# A minibinder for a scorpion phospholipase A2

The surface this binder covers, on a phospholipase A2 from Buthidae scorpions, combines exposed hydrophobic side chains, a glycine-rich loop and charged, polar edges. The binder has 64 residues, arranged as an N-terminal loop and two helices.

Target sequence: MISIIKNNIFQLLLLFTWHQMYEFRTIDRTKRSLIDLAEMVEITTGRNGTDFVPYGNWCGIGGSGKAIDAIDNCCRRHDICYLDKIGKECNSIFSLYVANYKWSSEGGKVFCSMEDRNSCGRATCACDREVVICLAKNIGEYREEHRYVRSALDT

Starting binder sequence: FFINLKSFNKEQKKEMIGILREIIQDIIDDAEESGEEMSDQNKGLKEYLKRVIKMLEKEIKKMQ

The predicted pose of the binder on its target:
């Protein structure tokens, strides 16, 4: 009886922990892409996504001028990636900000679902995945002094 | 992350404000659904989006 109860308890614990892990994993949830992007940033870099809004000349609202470091250049490339999708996979810039896409994570890496039939969503996910890979690669160059280099009017 | 919002015309700025308000509401709804206190990341994101909305509203006024 004790052995049978231990087996059932272990099976219940495994199912419970799997259920809790599944509910807290960012797997194939329908969200606005900005929320997904912030989650991807945290998964890949270990930093709060808001550590990058604002940052440098390009991370956050708008962007112009020279990228001030490698992290800022990741954000510049992300803005260019979005612009490249307008008139192709996406009808407008607003399509990218409201895009719903399917994605998953494993071992600190993010993946876009190839089964997602929404071409604008897939394109948005690809841009978002690219920036978080770039941020993770360059995260050692993060400097708090670079957060508020723009005036309030530029943010 | 946000491209070139300052170059948006008045109508585009208004549309972006609407989108940002919906994202803020999604953050609030997610916290209520979970029954958990809103995460530090989502609190910070909500506050940042509020600041972006205020900036856009100020710019719309200047375009009068």
């Amino acid at each position: 009886m004790i052995s049978i109860i231990k087996n059932n308890i272990f099976q219940l614990l495994l199912l419970f922990t799997w259920h809790q892990m599944y509910e807290f994993r960012t797997i194939d949830r329908t969200k606005r892409s900005l929320i997904d992007l912030a989650e991807m940033v945290e998964i890949t870099t270990g930093r709060n996504g808001t550590d990058f809004v604002p940052y440098g000349n390009w991370c956050g609202i708008g962007g112009s001028g020279k990228a001030i470091d490698a992290i800022d250049n990741c954000c510049r490339r992300h803005d260019i990636c979005y612009l490249d999708k307008i008139g192709k996979e996406c009808n407008s810039i607003f399509s990218l900000y409201v895009a719903n896409y399917k994605w998953s994570s494993e071992g600190g890496k993010v993946f876009c679902s190839m089964e997602d039939r929404n071409s604008c969503g897939r394109a948005t996910c690809a841009c978002d995945r690219e920036v978080v890979i770039c941020l993770a690669k360059n995260i050692g160059e993060y400097r708090e002094e670079h957060r508020y280099v723009r005036s309030a009017l530029d943010t | 992350f946000f491209i070139n919002l300052k170059s948006f015309n008045k109508e585009q700025k208004k549309e972006m404000i609407g989108i940002l308000r919906e994202i803020i509401q999604d953050i609030i709804d997610d916290a209520e659904e979970s029954g958990e206190e809103m995460s530090d990341q989502n609190k910070g994101l909500k506050e940042y989006l509020k600041r972006v909305i205020k900036m856009l509203e100020k710019e719309i006024k200047k375009m009068q």

At the start, the binder's loop lies against target G60, I61, G62 and Y97. Helix 1 runs past target F94, L34 and I35 toward R32 and R29, while helix 2 spans target E42, V53 and I61.

Every structure and outcome here comes from computation, with no affinity measured. Each variant is built from and compared with the parent, the best design so far. Changes always refer to binder residues.

## The N-terminal loop and the helix faces

I3V/T23 is shorthand we can spell out as I3V/I23T, and this variant is a better predicted binder. In the loop, V3 keeps its backbone hydrogen bond to target Y97 and its contacts with D79 and L83, trading I93 for Y82. On helix 1, T23 retains target I35 but gives up R32 and L34. Both side chains shrink, and the contacts offer no clear reason for the gain. This variant becomes the parent.

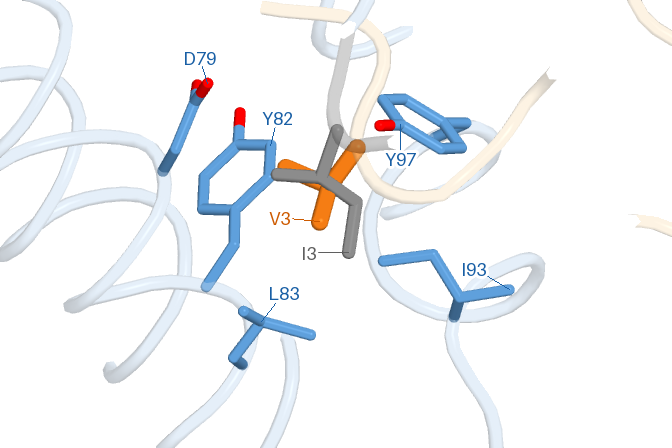
I3V near target D79, Y82, L83, I93 and Y97, with the old side chain gray, the new one orange and target residues blue, as in all close-ups. Dashes in these pictures mark polar contacts in a single prediction; the discussion ignores those that don't recur across predictions.

L5M/Q41S leaves predicted binding about the same. M5 rests on target I61 as leucine did. On helix 2, Q41 hydrogen-bonded to target E42 and the backbone of A38 and G49, whereas the short serine only grazes them. Those bonds may therefore be dispensable. The parent stays.

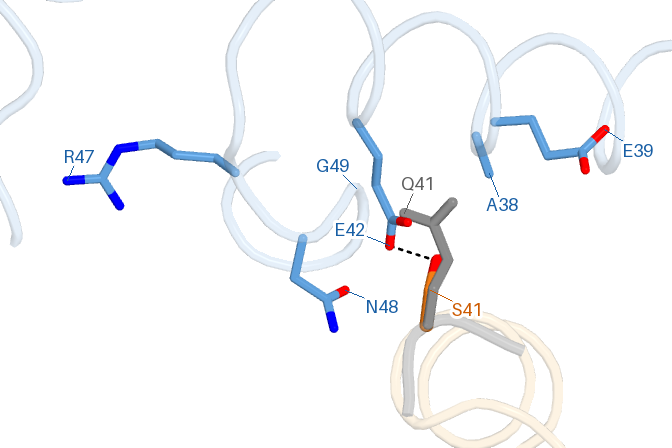
Q41S beside target A38, E42, N48 and G49.

N4Y/E15L/I19R is strongly disfavored by the calculation and is dropped. Y4 gains target L83 and I93, but neighboring V3 loses Y82 and L83. L15 still touches target F94. R19 abandons F94, hydrogen-bonding instead to target N100 and the V98 backbone. Replacing a hydrophobic contact with a charged group is a plausible cost, though the three changes cannot be separated.

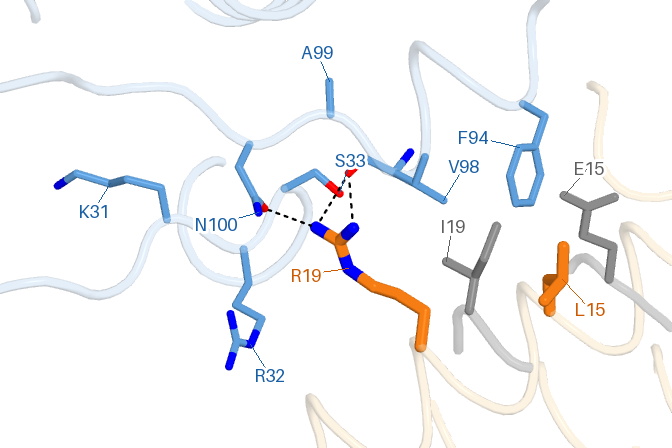
I19R and E15L with target F94, V98 and N100.

With M16K/L45Q, computed binding goes down sharply, and the calculation cannot place the binder reliably. In the parent, M16 lies against target F94 and Y97, and L45 against I35. Charged or polar groups probably suit these greasy sites poorly, but either change could be responsible. Neither is kept.

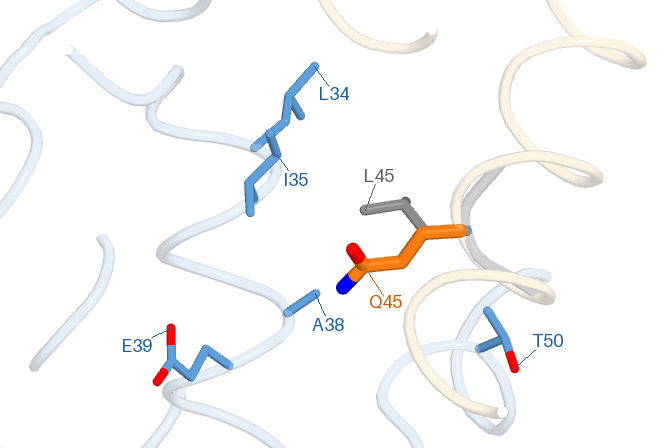
L45Q near target L34, I35 and A38, with the variant laid onto the parent's pose.

F8L/T23Y/Q41V is a much poorer predicted binder, so the parent stands. L8 loses the contacts that phenylalanine made with target I93 and F94. V41 touches target N48 but has no polar group for glutamine's hydrogen bonds. Y23 reaches beyond target I35 to K31 and L34, and hydrogen-bonds to S33 and the L34 and Y97 backbones. A richer set of contacts at one position does not guarantee a better design.

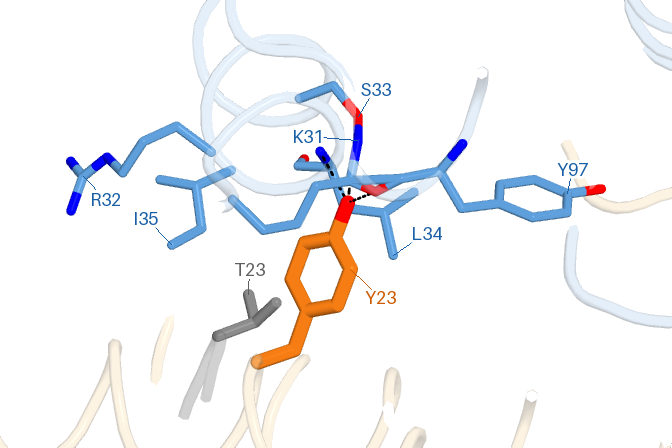
T23Y among target K31, S33, L34, I35 and Y97.

## The edges near target E42 and R29

K10I/Q41N is predicted to stabilize the complex and becomes the parent. Position 10 makes no lasting target contact as either residue. N41 keeps the hydrogen bonds to the backbone of target A38 and G49, and touches E42 without bonding to it. A shorter amide may make those bonds with less loss of flexibility, although an indirect effect of I10 is also possible.

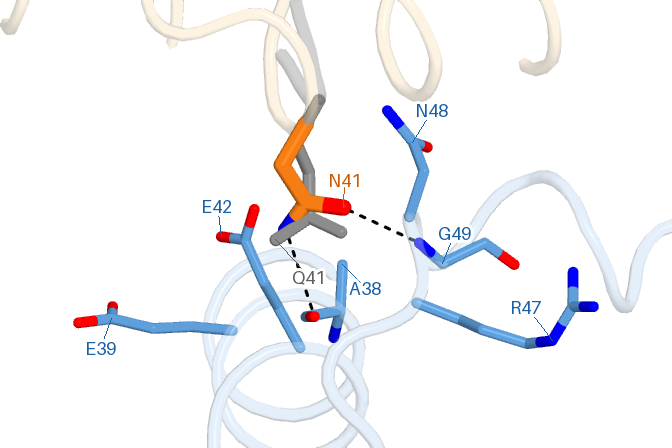
Q41N beside target A38, E42 and G49.

For E22D/D26I/E59Q, predicted binding is stronger. Binder E22 and D26 both formed salt bridges with target R32. Now D22 touches target I27, and I26 nestles against target I27, R29 and I35. Binder Q25 also picks up target I27, while Q59, previously out of contact, brushes target L153. Hydrophobic packing appears to outweigh the lost salt bridges, which, when exposed to water, often contribute little. All three changes are carried forward.

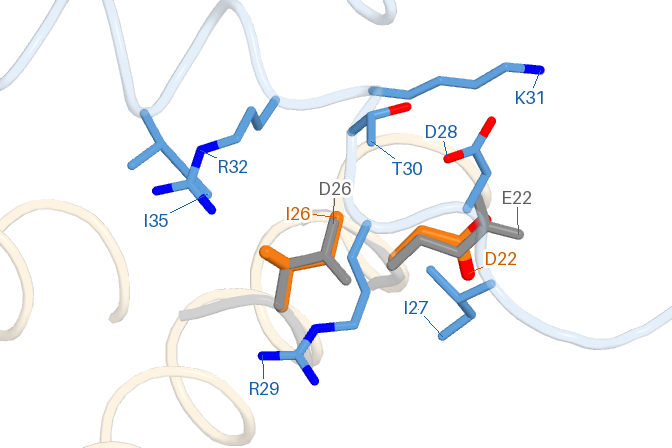
D26I and E22D with target I27, R29, R32 and I35.

M16F/N41D is disfavored by the calculation. F16 meets target F94 and Y97, as methionine did. D41 hydrogen-bonds to target N48, but loses the backbone bonds to A38 and G49 and puts a negative charge near target E42. Repulsion is a likely explanation, though the bulkier F16 may contribute. The parent is retained.

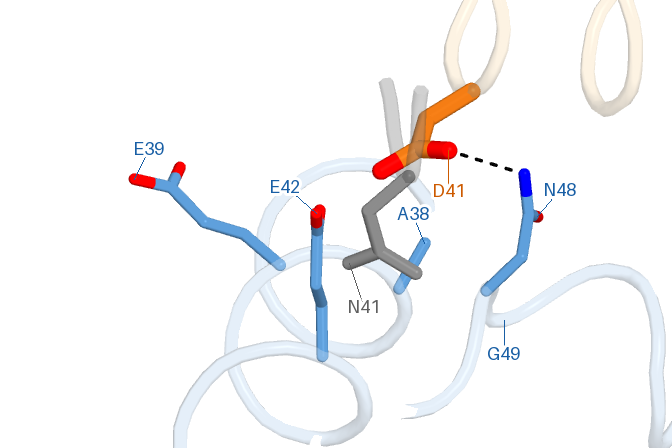
N41D near target A38, E42, N48 and G49.

## Around target V53, I61 and F94

Computed binding goes down with E15M/Y48L, and the pair is discarded. M15 keeps the contact with target F94. On helix 2, L48 still touches target V53 and adds T50. A flat ring may fit here better than a branched chain, but the local contacts do not explain the decline. Farther away, binder Q25 and I26 lose target I27.

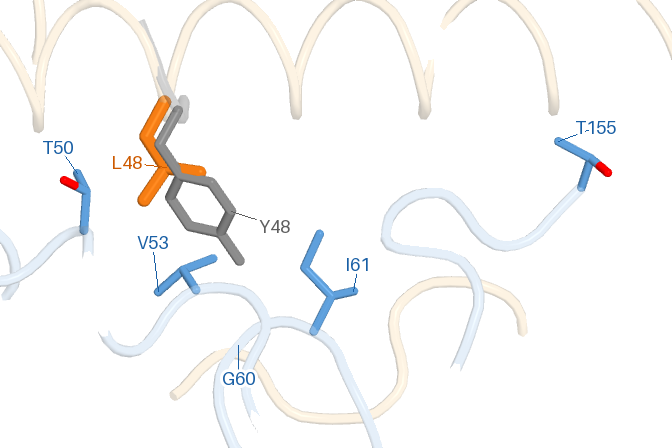
Y48L near target T50, V53, G60 and I61.

F8L/V52T is a poorer predicted binder and is not kept. L8 no longer reaches target F94, and T52 loses valine's hold on target I61. Threonine resembles valine in shape but replaces a methyl with a hydroxyl, a less natural partner for isoleucine. Both variants containing F8L lose F94 at that position and fare worse, which suggests that the ring matters without isolating it.

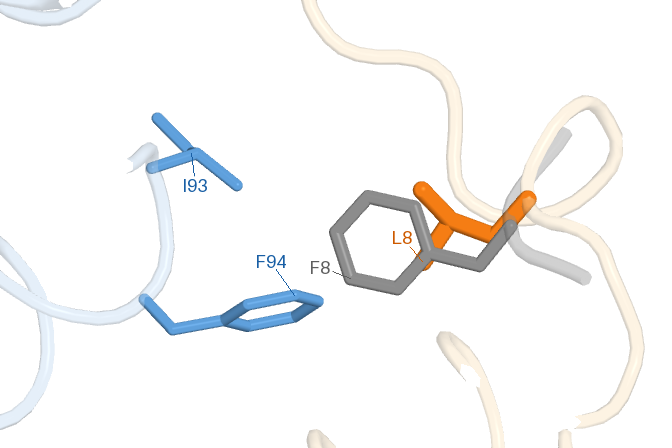
F8L beside target I93 and F94.

L5M/K6D/E15K makes little difference to predicted binding. M5 keeps target I61, and D6 loses only a glancing contact with target D154. K15 touches target F94 despite the charge reversal, so the contact may depend on the side chain's hydrocarbon stem. The parent is unchanged.

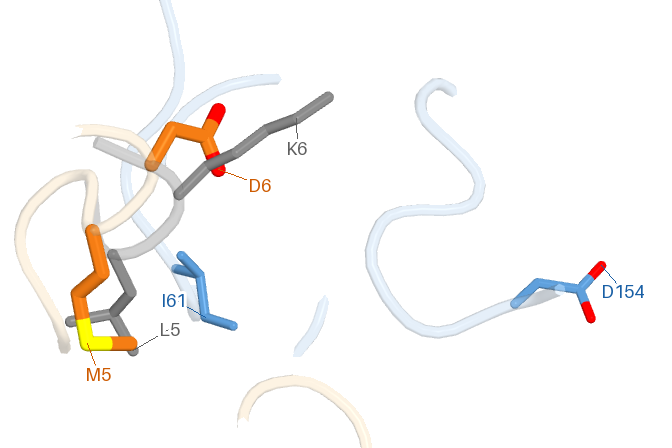
L5M and K6D with target I61 and D154.

The calculation is indifferent to N4E/I27V, which is not adopted. E4 settles against target G62, which asparagine only skimmed. Binder V27 keeps the contact with target I35, so a slightly smaller hydrophobic side chain seems sufficient there.

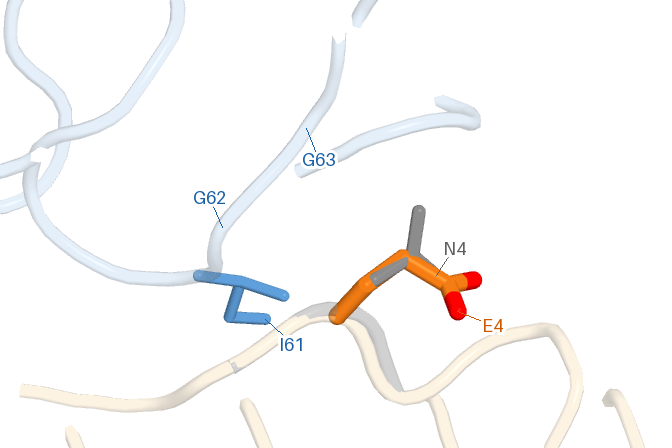
N4E beside target I61, G62 and G63.

Computed binding holds level with K6R/Y48F, and the parent stays. R6 brushes target T155 instead of D154. F48 keeps target V53 and adds G60. Taken with the leucine variant, this suggests that the ring at position 48 matters more than its hydroxyl.

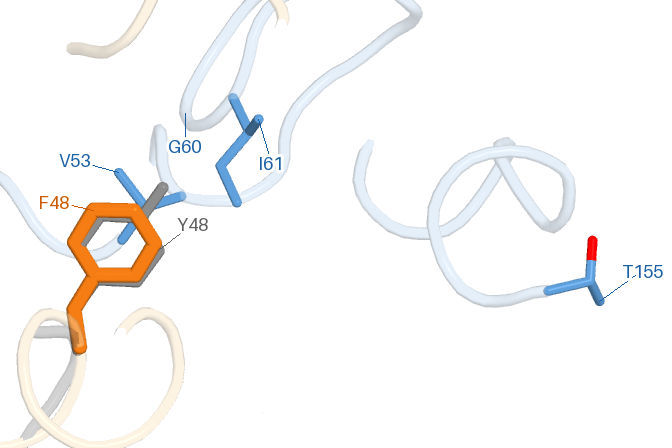
Y48F near target V53, G60 and I61.

## The binder's N terminus and the target's I27–R32 loop

F1M/N42Y is about as good a predicted binder as the parent and does not replace it. M1 trades target V53 for L34 and makes a backbone hydrogen bond with G60. Binder N42 hardly reached target I35, whereas Y42 lies against it and hydrogen-bonds to target E39. These new contacts bring no net predicted gain.

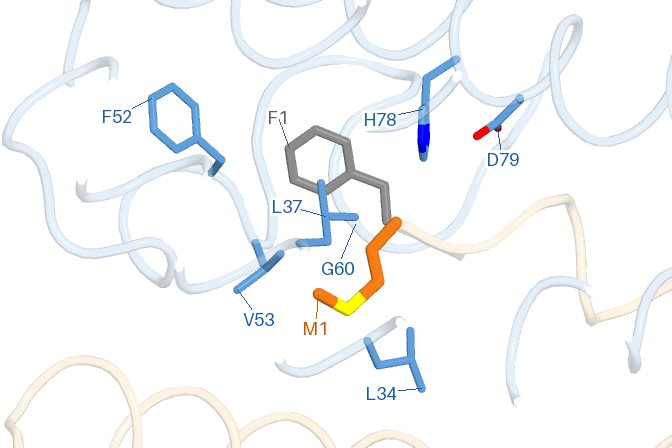
F1M near target L34, V53 and G60.

L5M/D22Y is predicted to destabilize the complex and is set aside. M5 now only grazes target I61. Y22 loses aspartate's contact with target I27, and binder Q25 and I26 lose that residue too. Since L5M appeared in two neutral variants, the likelier cause is tyrosine disturbing this patch.

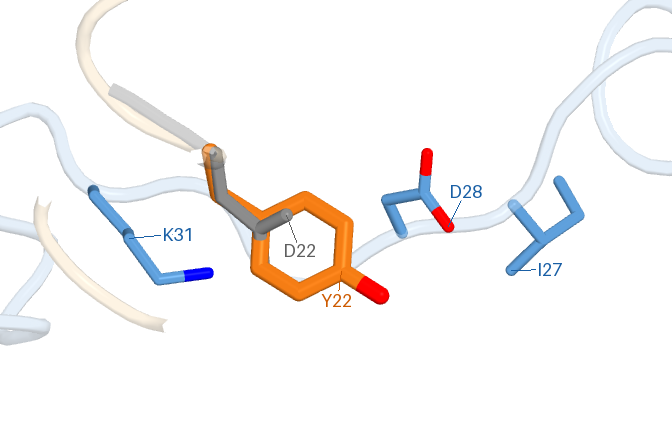
D22Y near target I27, D28 and K31.

Predicted binding is weaker for F1Y/V3F/D29A, so the parent remains. Y1 moves from target V53 to L83, and A29 makes closer contact with target R29. F3 spreads over target G62, L83, I93 and Y97, exchanging its backbone bond to Y97 for one to G63. Between the two new rings, binder F2 loses target L34, I61 and its backbone bond to G60. The extra bulk may pull F2 from its seat.

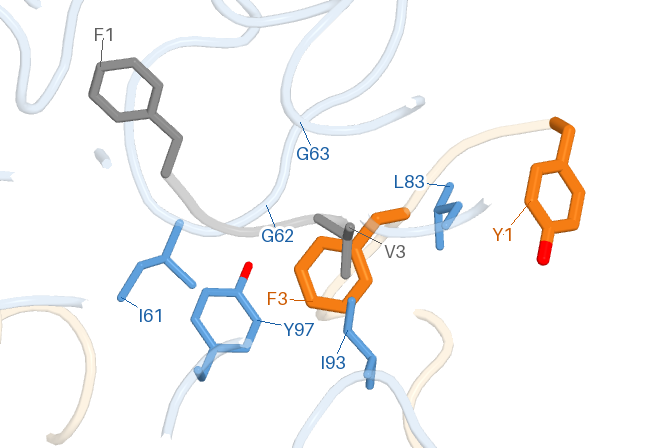
V3F and F1Y with target G62, G63, L83, I93 and Y97, the old binder laid onto the new pose.

With F1T/F2M/I27K, computed binding falls steeply, and the variant is dropped. The binder shifts on the target, and T1 loses contact. M2 touches only target L83, where phenylalanine held L34, I61 and Y97 and made backbone bonds with G60 and G62. Binder V3 also loses its bond to Y97. K27 keeps target I35 and adds a salt bridge to D36. Losing the F2 anchor is a plausible main cause, though it is never changed alone.

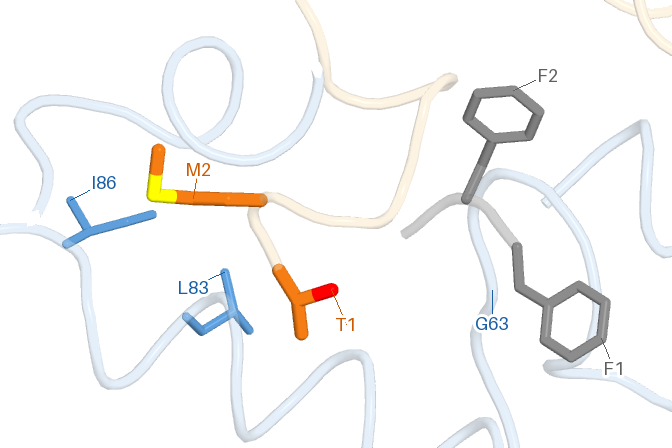
F2M and F1T with target G63, L83 and I86, the old binder laid onto the new pose.

K6S/D30L/E33G is disfavored by the calculation and is not kept. S6 skims target D154 as lysine did. L30 touches target I27 but forfeits salt bridges with R29 and R32, and G33 loses another with R29. Binder I26 also loses target I27 and R29. The two acids may help hold this loop in place, and glycine may additionally loosen the binder's helix.

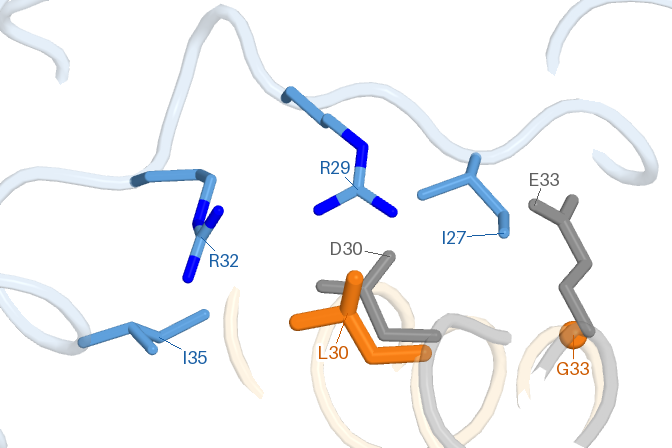
D30L and E33G near target I27, R29 and R32.

K6D/I26E is a poorer predicted binder, leaving the parent in place. D6 again loses its slight contact with target D154. E26 touches target K31 and I35 but gives up I27 and R29, and binder D30 loses its salt bridge to R29. Because K6D appeared in a neutral variant, I26E is the likelier cause, consistent with the earlier gain when isoleucine replaced an acid here.

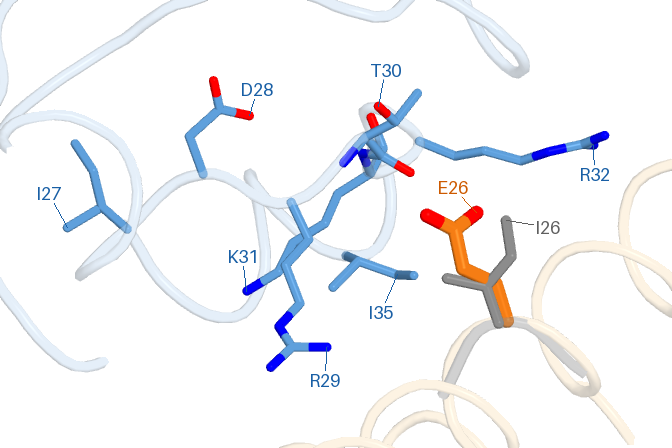
I26E among target I27, R29, K31 and I35.

## The interface as a whole

The best design carries I3V/K10I/E22D/I23T/D26I/Q41N/E59Q. It is a far better predicted binder than the start, and its interface is modelled with confidence.

Final binder sequence: FFVNLKSFNIEQKKEMIGILRDTIQIIIDDAEESGEEMSDNNKGLKEYLKRVIKMLEKQIKKMQ

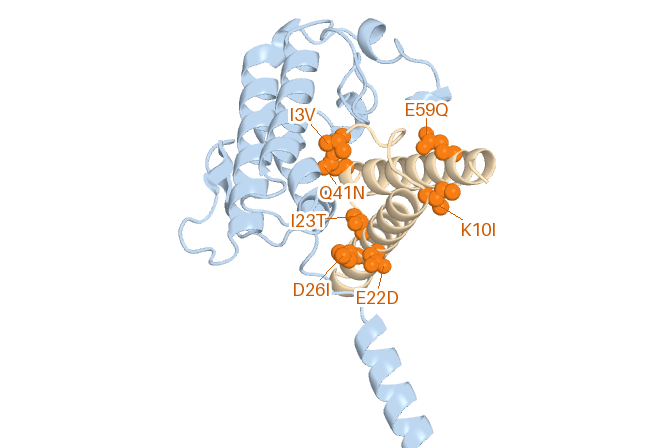
The final complex, with the target pale blue, the binder pale orange and side chains that differ from the start shown as orange spheres.

Although no change was tried alone, the predictions favor a consistent pattern. The binder's loop is best served by an aromatic F2 against target L34, I61 and Y97, backbone bonds to G60 and G62, and a compact hydrophobic residue at position 3. Binder F8, M16 and I19 cover the patch around target F94. On helix 2, the favored arrangement has nonpolar L45 and V52 against target I35 and I61, and an aromatic ring at position 48 against V53.

Near the target's I27–R32 loop, the predictions favor isoleucine at binder position 26, small residues at 22 and 23, and acids at 30 and 33 facing the arginines. Beside target E42, they favor a neutral polar residue at position 41, with asparagine in the best design. Binder positions 4, 5, 6 and 15 appear to tolerate some variation.

The calculations argue against charge at binder positions 16, 19 and 26, an acid at 41, large rings at 3, 22 and 23, and removal of the rings at 2, 8 and 48.